The target was the ricin B lectin domain-containing protein from Jaapia argillacea MUCL 33604.

Target sequence: MSNVTGKLQSGTYRIKNVDSGAFATLPDANTGSAVIASKDTDNDDTKWNITLLSSDKYLVANYVFANYAYVGAAPSSGDRVAARSDQYQWVIKETSTKGQYLIYPNNNDSLFWGLVSGTDKTAVKLDSAANDKDKWNFIRAQA

Starting nanobody, numbered sequentially along the chain: EVQLVESGGGLVQAGGSLRLSCVASGITISKNAMAWYRQPPGNERDWVATISRSFIRYADSVKGRFTVSRDNAKNTLYLQMNSLEPEDTATYYCWDANNKIWGQGTLVTVSS

A model of the two together, with the target as the first chain:
């Protein structure tokens, strides 16, 4: 499937790192588990239900485990993006390169979802750089 | 009408076993991500186990004691619970992640 472009709409997607090609996933439904890298292209745990809110912010829920990607009220560089049952509203914006997006906290536009390596189980962390390791493609997936 | 209906709950002594069933009607669950959750008295729902086309995963607290499975011919999800402990006392719910539907729950009480 090709990468989506433009303002991201509500739907079910896989979220692929531009640098590594690895997908964001959750390993289980436990509160506090990190969002991690997976190179598996067929597992349902790499699917995410993304909801665009009227505030132009996004909810990002794992398809299988139903927990939300979350960082709390005081995000810092190096923080893991983790799973919680509580909703967290993210900003998701396309960069100047079509099909590539930054994902960042609603109260900090200088910290981004980043993945230092595509090795399985590598944690997604907030990173202050905005290079290919911090950019993501969204690929529609069947619900 | 789409429904998930759990059964098999009851009173059991510690160390005992129960098998819970979740029968789906109005949908086919064979390819869906299906899960068991439980809600202990006075607490939030806790994840127990998930079965999908590609994997089966368990909460640490039940790993080795509980087994999730499904019978596609009967459109039924199962939870085999062995070596039950009083801490397993809860209402157990079936969940279909694809359709976002809960069952009504079945009560399991484990006495010492």
């Amino acid at each position: 499937m090709s990468n989506v472009t433009g303002k991201l709409q509500s739907g079910t997607y896989r979220i692929k790192n531009v640098d590594s090609g690895a997908f964001a996933t959750l390993p289980d439904a436990n509160t506090g588990s990190a969002v991690i890298a997976s190179k598996d292209t067929d597992n349902d745990d790499t699917k995410w239900n993304i909801t665009l809110l009227s505030s132009d912010k996004y909810l990002v829920a794992n398809y299988v485990f139903a927990n939300y990607a979350y960082v709390g009220a005081a995000p810092s560089s190096g923080d893991r993006v983790a799973a919680r049952s509580d909703q967290y509203q993210w900003v998701i914006k396309e960069t100047s390169t079509k099909g590539q997006y930054l994902i960042y906290p609603n109260n900090n536009d200088s910290l981004f979802w980043g993945l230092v390596s595509g090795t399985d189980k590598t944690a997604v962390k907030l990173d202050s750089a905005a290079n290919d390791k911090d950019k993501w493609n969204f690929i529609r997936a069947q619900a | 009408e789409v429904q998930l209906v759990e059964s098999g709950g009851g009173l059991v002594q510690a160390g005992g076993s129960l098998r819970l069933s979740c029968v789906a009607s109005g949908i086919t669950i064979s390819k869906n991500a299906m899960a068991w959750y439980r809600q202990p008295p006075g607490n939030e729902r806790d994840w127990v186990a998930t079965i999908s086309r590609s994997f089966i995963r368990y909460a640490d607290s039940v790993k080795g004691r509980f087994t999730v499975s499904r019978d596609n011919a009967k459109n039924t999800l199962y939870l085999q619970m062995n070596s039950l402990e009083p801490e397993d006392t809860a209402t157990y719910y079936c969940w279909d992640a694809n359709n976002k539907i809960w069952g009504q729950g079945t009560l399991v009480t484990v006495s010492s």

All structures here were computed, so every effect on binding is a prediction, not a measurement.

The first design changed the binder's CDR2 loop, R to K at position 53 and R to L at position 57. The short version: likely worse binding than the starting nanobody, which remained the current lead. R53 had formed a salt bridge with target D44, while R57 had paired with target D45 and hydrogen-bonded to the backbone of target L26 and P27. The variant could not be placed reliably, but leucine's side chain can make none of these polar contacts, so it was the likelier culprit.

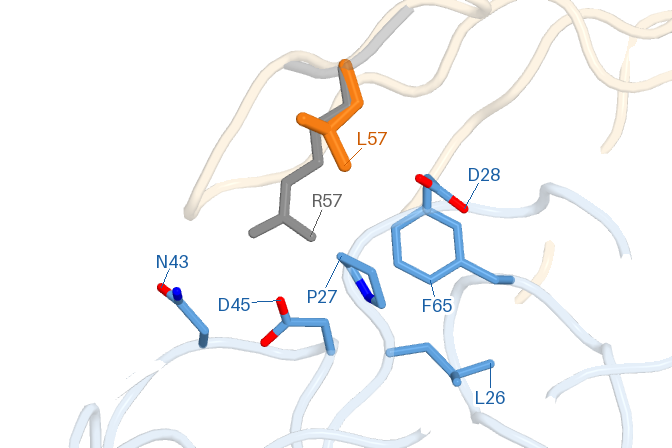
R to L at position 57, overlaid on the earlier pose near target L26, P27 and D45, with the old side chain gray, the new one orange and target residues blue. In every panel, a dashed line is a polar contact in that particular model; the text follows the consensus of the predictions, so the two can differ.

By the model's reckoning, S to L at position 54 gave a weaker binder than the current lead. The serine, also in CDR2, had rested against target N43 and hydrogen-bonded to it. No dependable structure emerged, though losing the hydroxyl in this polar spot was a plausible cost.

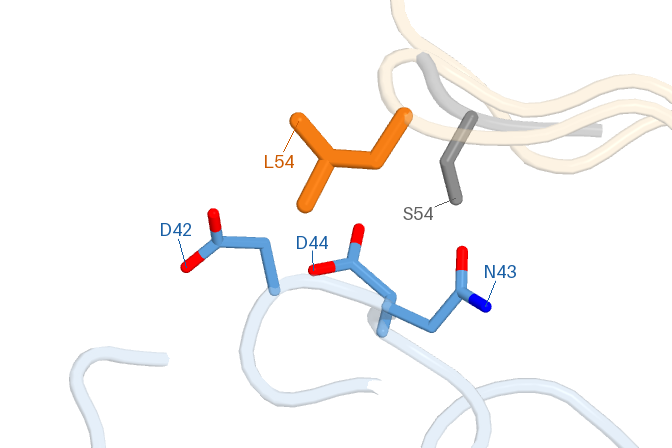
S to L at position 54, beside target D42, N43 and D44.

F to D at position 55 with R to G at position 57 was predicted to reduce affinity. The binder's F55 had lain against target N43, D45, V64 and F65. The new arrangement was uncertain, but the pair removed an aromatic ring and a positive charge while adding an acid near target D45, any of which could have hurt.

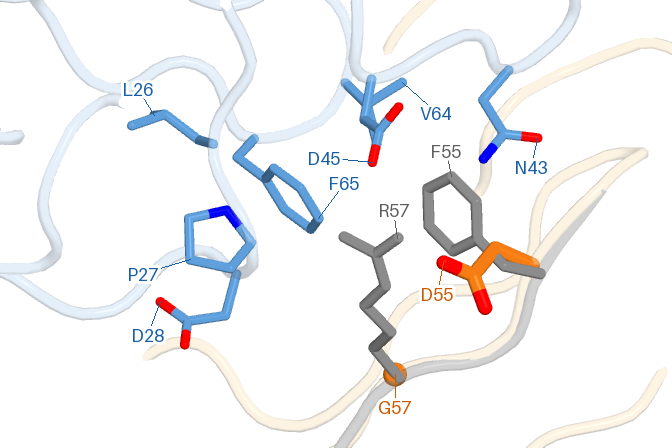
F to D at position 55 and R to G at position 57, overlaid on the earlier pose near target N43, D45, V64 and F65.

The variant with F to Y at position 55 and A to W at position 97 was expected to bind more weakly than the current lead. Both original residues had touched target V64, with A97 reaching it from CDR3. The added hydroxyl or the bulky indole may have fitted poorly there, but without a trustworthy complex the cause stayed open.

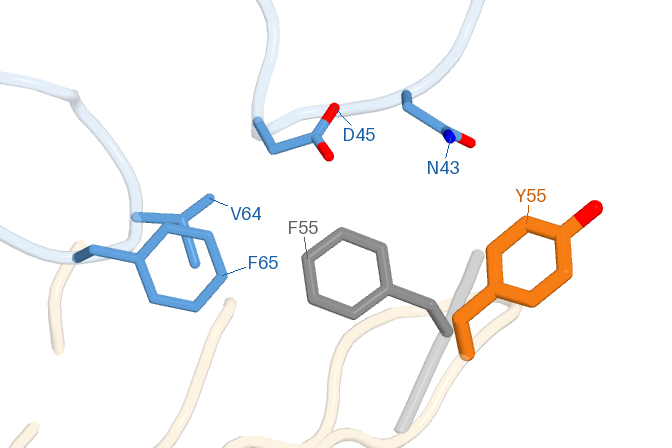
F to Y at position 55, overlaid on the earlier pose among target N43, D45, V64 and F65.

Next came A to Y at position 33 and N to V at position 98. In short, binding was likely worse. A33 in CDR1 had sat against target V64, and N98 in CDR3 had touched and hydrogen-bonded to target Y63. The model found no convincing placement, leaving crowding by the new tyrosine and loss of the hydrogen bond as possible causes.

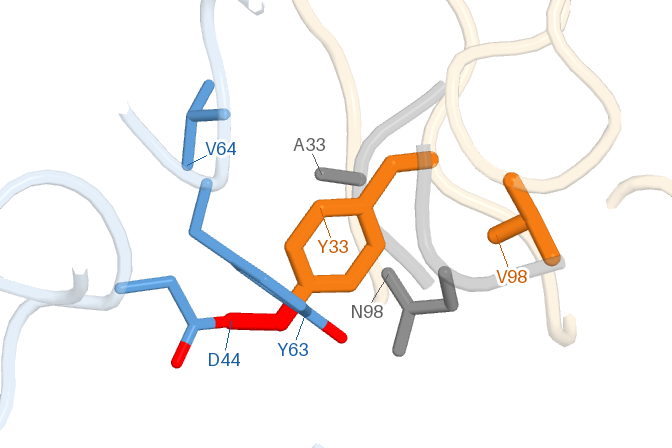
A to Y at position 33 and N to V at position 98, with target D44, Y63 and V64.

The model judged S to K at position 54 with F to Y at position 55 a weaker binder than the current lead. Both original residues had contacted target N43, and where their replacements sat was unclear. Tyrosine at binder position 55 had now appeared in two setbacks, but never alone, so it could not be assigned the blame.

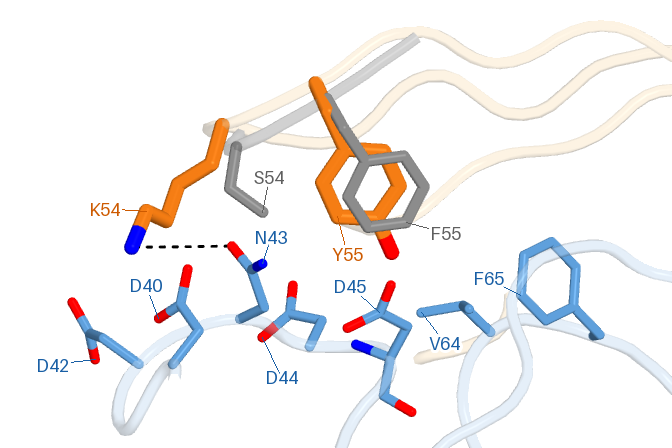
S to K at position 54 and F to Y at position 55, near target N43, D44, D45 and F65.

For A to E at position 33 with N to I at position 98, the computed verdict was affinity-reducing. No reliable geometry replaced the old contacts with target V64 and Y63. One possible reason was that glutamate brought a charge, which is costly to bury, to where alanine had met the hydrophobic valine.

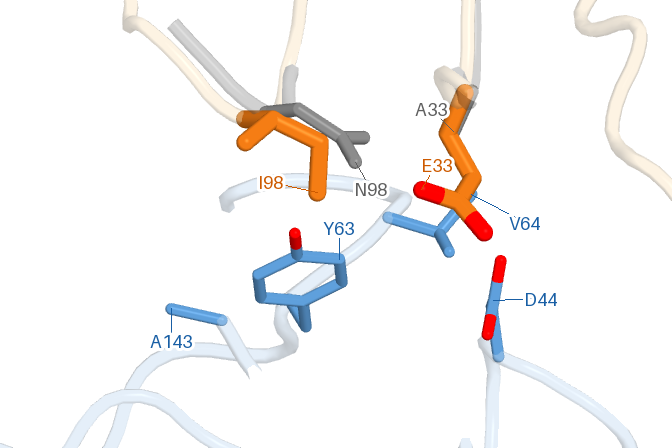
A to E at position 33 and N to I at position 98, overlaid on the earlier pose near target D44, Y63 and V64.

The variant with S to T at position 54 and K to R at position 100 was predicted to bind more strongly than the current lead. Threonine kept serine's hydrogen bond and packing with target N43 and added a hydrogen bond to the backbone of target D44. In CDR3, K100 had only grazed target N49, whereas R100 hydrogen-bonded to the backbone of target N62. Binder N98 lost its packing against target Y63 but kept its hydrogen bond. Either mutation could have supplied the gain, and both were carried forward in the new lead.

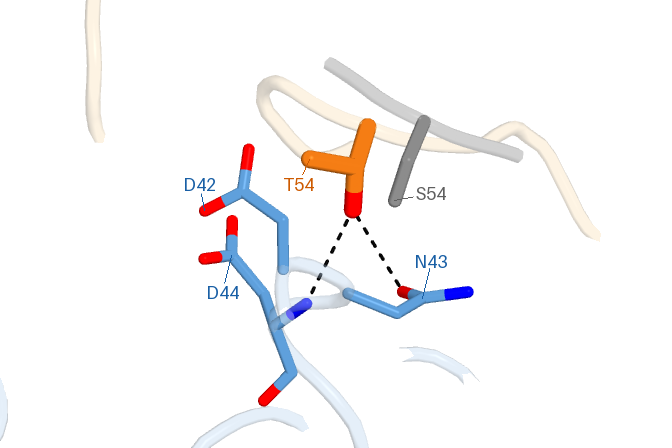
S to T at position 54, beside target D42, N43 and D44.

The short version for T to Q at position 54: likely little change in binding. Glutamine gave up the hydrogen bond to target N43, but bonded to the backbone of target D42 and D44 and lay against N43 and D44. Binder R53 lost its salt bridge with target D44, along with its unfavorable closeness to target K47. These shifts may have cancelled out, and the current lead kept T54.

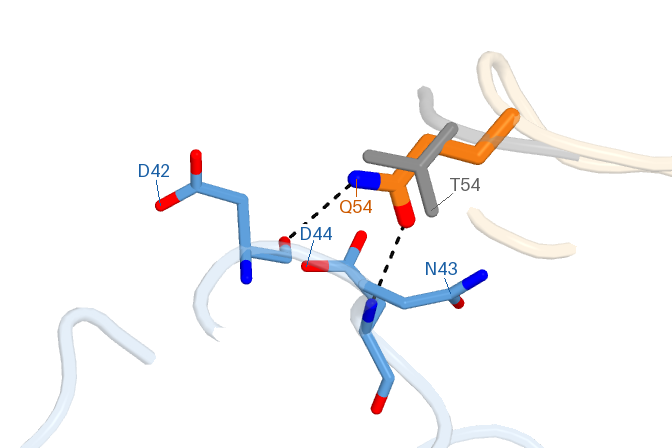
T to Q at position 54, beside target D42, N43 and D44.

By the model's reckoning, R to L at position 57 with W to M at position 95 made a far weaker binder than the current lead. R57 had held target D45 and the backbone of P27, while W95 in CDR3 had covered target V64, F65 and A66. The variant had no credible docked position. Every design lacking R57 had so far fared worse, which suggested that its contacts mattered, although its loss was never tested alone.

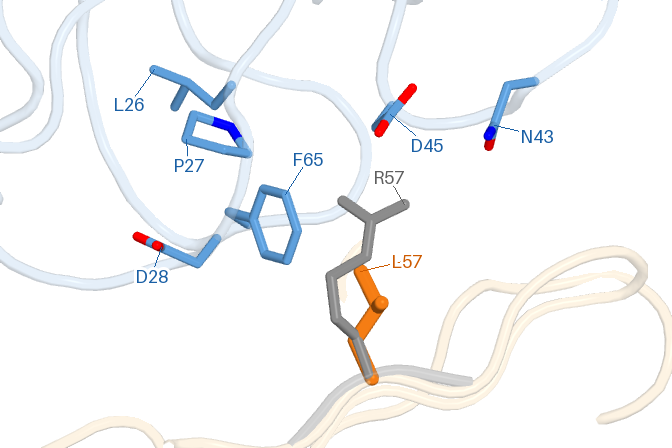
R to L at position 57, overlaid on the earlier pose near target P27, D45 and F65.

R to N at position 57 with N to L at position 98 was predicted to reduce affinity sharply. The new contacts could not be established. Asparagine is polar, but lacks the charge and reach that let R57 pair with target D45, and leucine could not reproduce the hydrogen bond from binder N98 to target Y63.

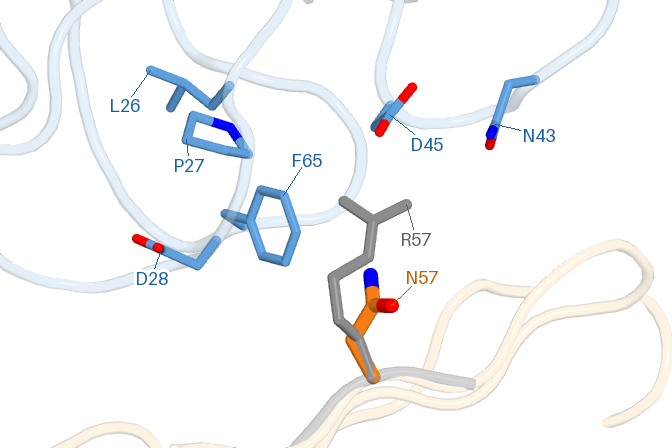
R to N at position 57, overlaid on the earlier pose near target P27, D45 and F65.

The variant with R to K at position 57 was about level with the current lead in modelled binding. Lysine preserved the salt bridge to target D45 and the hydrogen bond to the backbone of target P27, and binder Y37 gained contact with target A66. This suggested that a long, positive side chain mattered more than arginine specifically. The current lead retained R57.

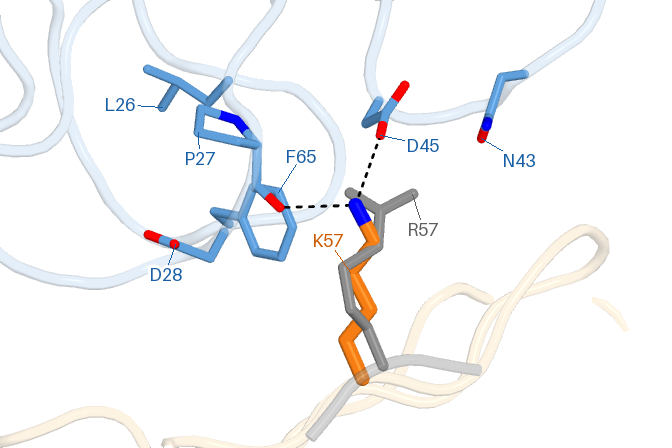
R to K at position 57, near target P27, D45 and F65.

For T to L at position 50, the short version was likely much worse binding. This CDR2 threonine had nestled against target F65. Leucine often suits an aromatic neighbor, so the result hinted at too little room for it, though there was no dependable structure to confirm a clash.

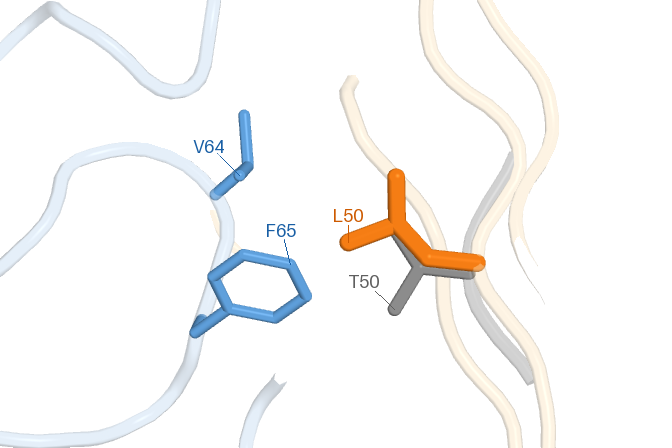
T to L at position 50, beside target V64 and F65.

The model rated A to I at position 97 with R to F at position 100 a weaker binder than the current lead. Isoleucine touched target V64, as alanine had. Phenylalanine lost arginine's hydrogen bond to the backbone of target N62 and found no stable contact in return, making it the more plausible cause.

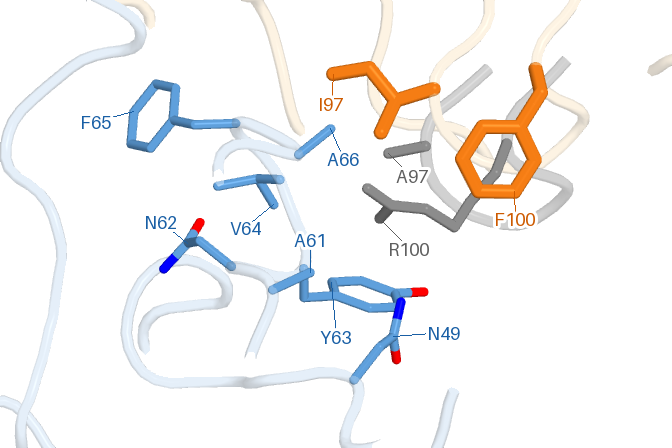
A to I at position 97 and R to F at position 100, near target N62, V64 and A66.

W to M at position 95 with N to I at position 98 was predicted to enhance affinity greatly. M95 touched target A66 but gave up tryptophan's contacts with target V64 and F65, while I98 traded the hydrogen bond to target Y63 for packing against it. Elsewhere, binder R57 settled against target F65, binder R100 now touched target A66 and hydrogen-bonded to its backbone, and binder A97 left target V64.

A slimmer residue at 95 and a hydrophobic partner for the target's tyrosine may have let CDR3 sit better, but neither effect was isolated. Each mutation had appeared in a losing design with a different partner, so a poor pair need not condemn both members. Both joined the current lead.

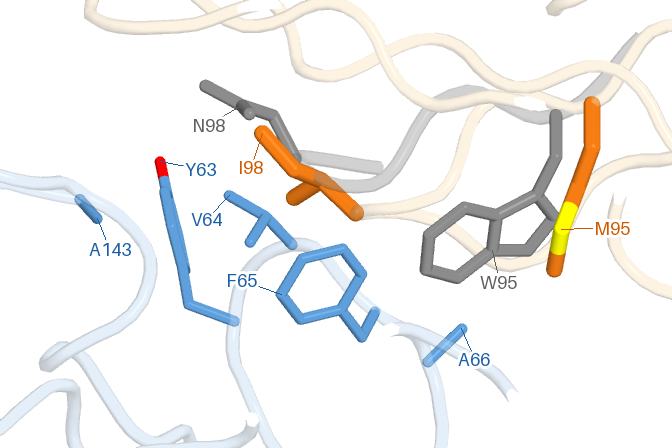
W to M at position 95 and N to I at position 98, with target Y63, V64, F65 and A66.

The variant with N to R at position 32 was expected to bind more strongly than the current lead. Neither residue at this CDR1 position held a stable contact with the target, so direct contacts did not explain the gain. Binder S52 came against target V64, and binder R53 gained packing with target D44 and a hydrogen bond to the backbone of target D42, while binder M95 lost touch with target A66. The effect may have been indirect, and the mutation was kept.

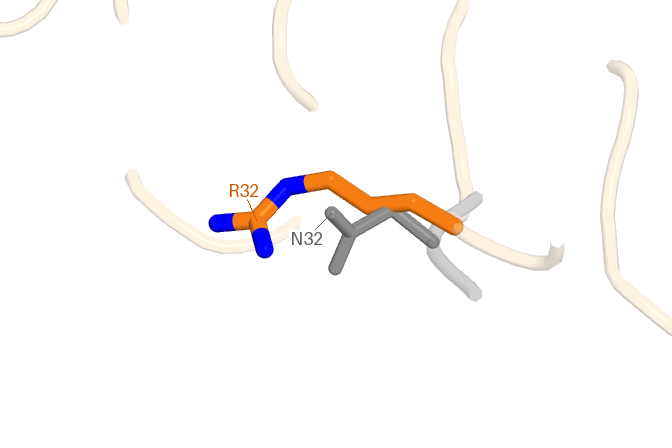
N to R at position 32, with no target residue near enough to be drawn.

That design was the best overall, with far better predicted binding than the start and a confidently modelled interface. It carried N to R at position 32, S to T at 54, W to M at 95, N to I at 98 and K to R at 100.

Final sequence: EVQLVESGGGLVQAGGSLRLSCVASGITISKRAMAWYRQPPGNERDWVATISRTFIRYADSVKGRFTVSRDNAKNTLYLQMNSLEPEDTATYYCMDAINRIWGQGTLVTVSS

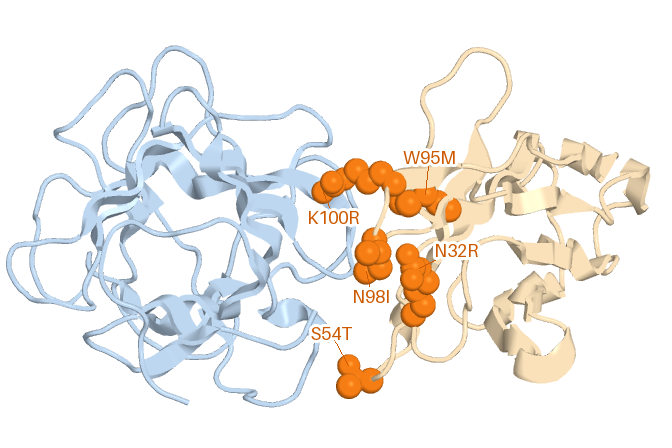
The final complex, with the target pale blue, the binder pale orange and side chains that differ from the start as orange spheres.

Taken together, the predictions favored a binder that matched neighboring polar and hydrophobic patches. Facing the target's acidic stretch from D42 to D45, they favored arginine or lysine at binder position 57 and a neutral hydrogen-bonding residue, threonine or glutamine, at 54. Binder R53 also paired with target D44, despite lying near the like charges of target R14 and K47.

Against target Y63, V64 and F65, the favored binder had compact residues at 33, 50 and 52, phenylalanine at 55, and isoleucine at 98 together with methionine at 95. Its R100 reached target A66 and Y68, its unmutated framework W47 covered target D28 to N30, and its R32 helped without a stable contact.

The predictions argued directly against leucine at binder positions 50 and 54. More tentatively, since these mutations came in pairs, they disfavored removing the positive charge at 57 or 100, placing lysine at 54, replacing F55, or enlarging the alanines at 33 and 97.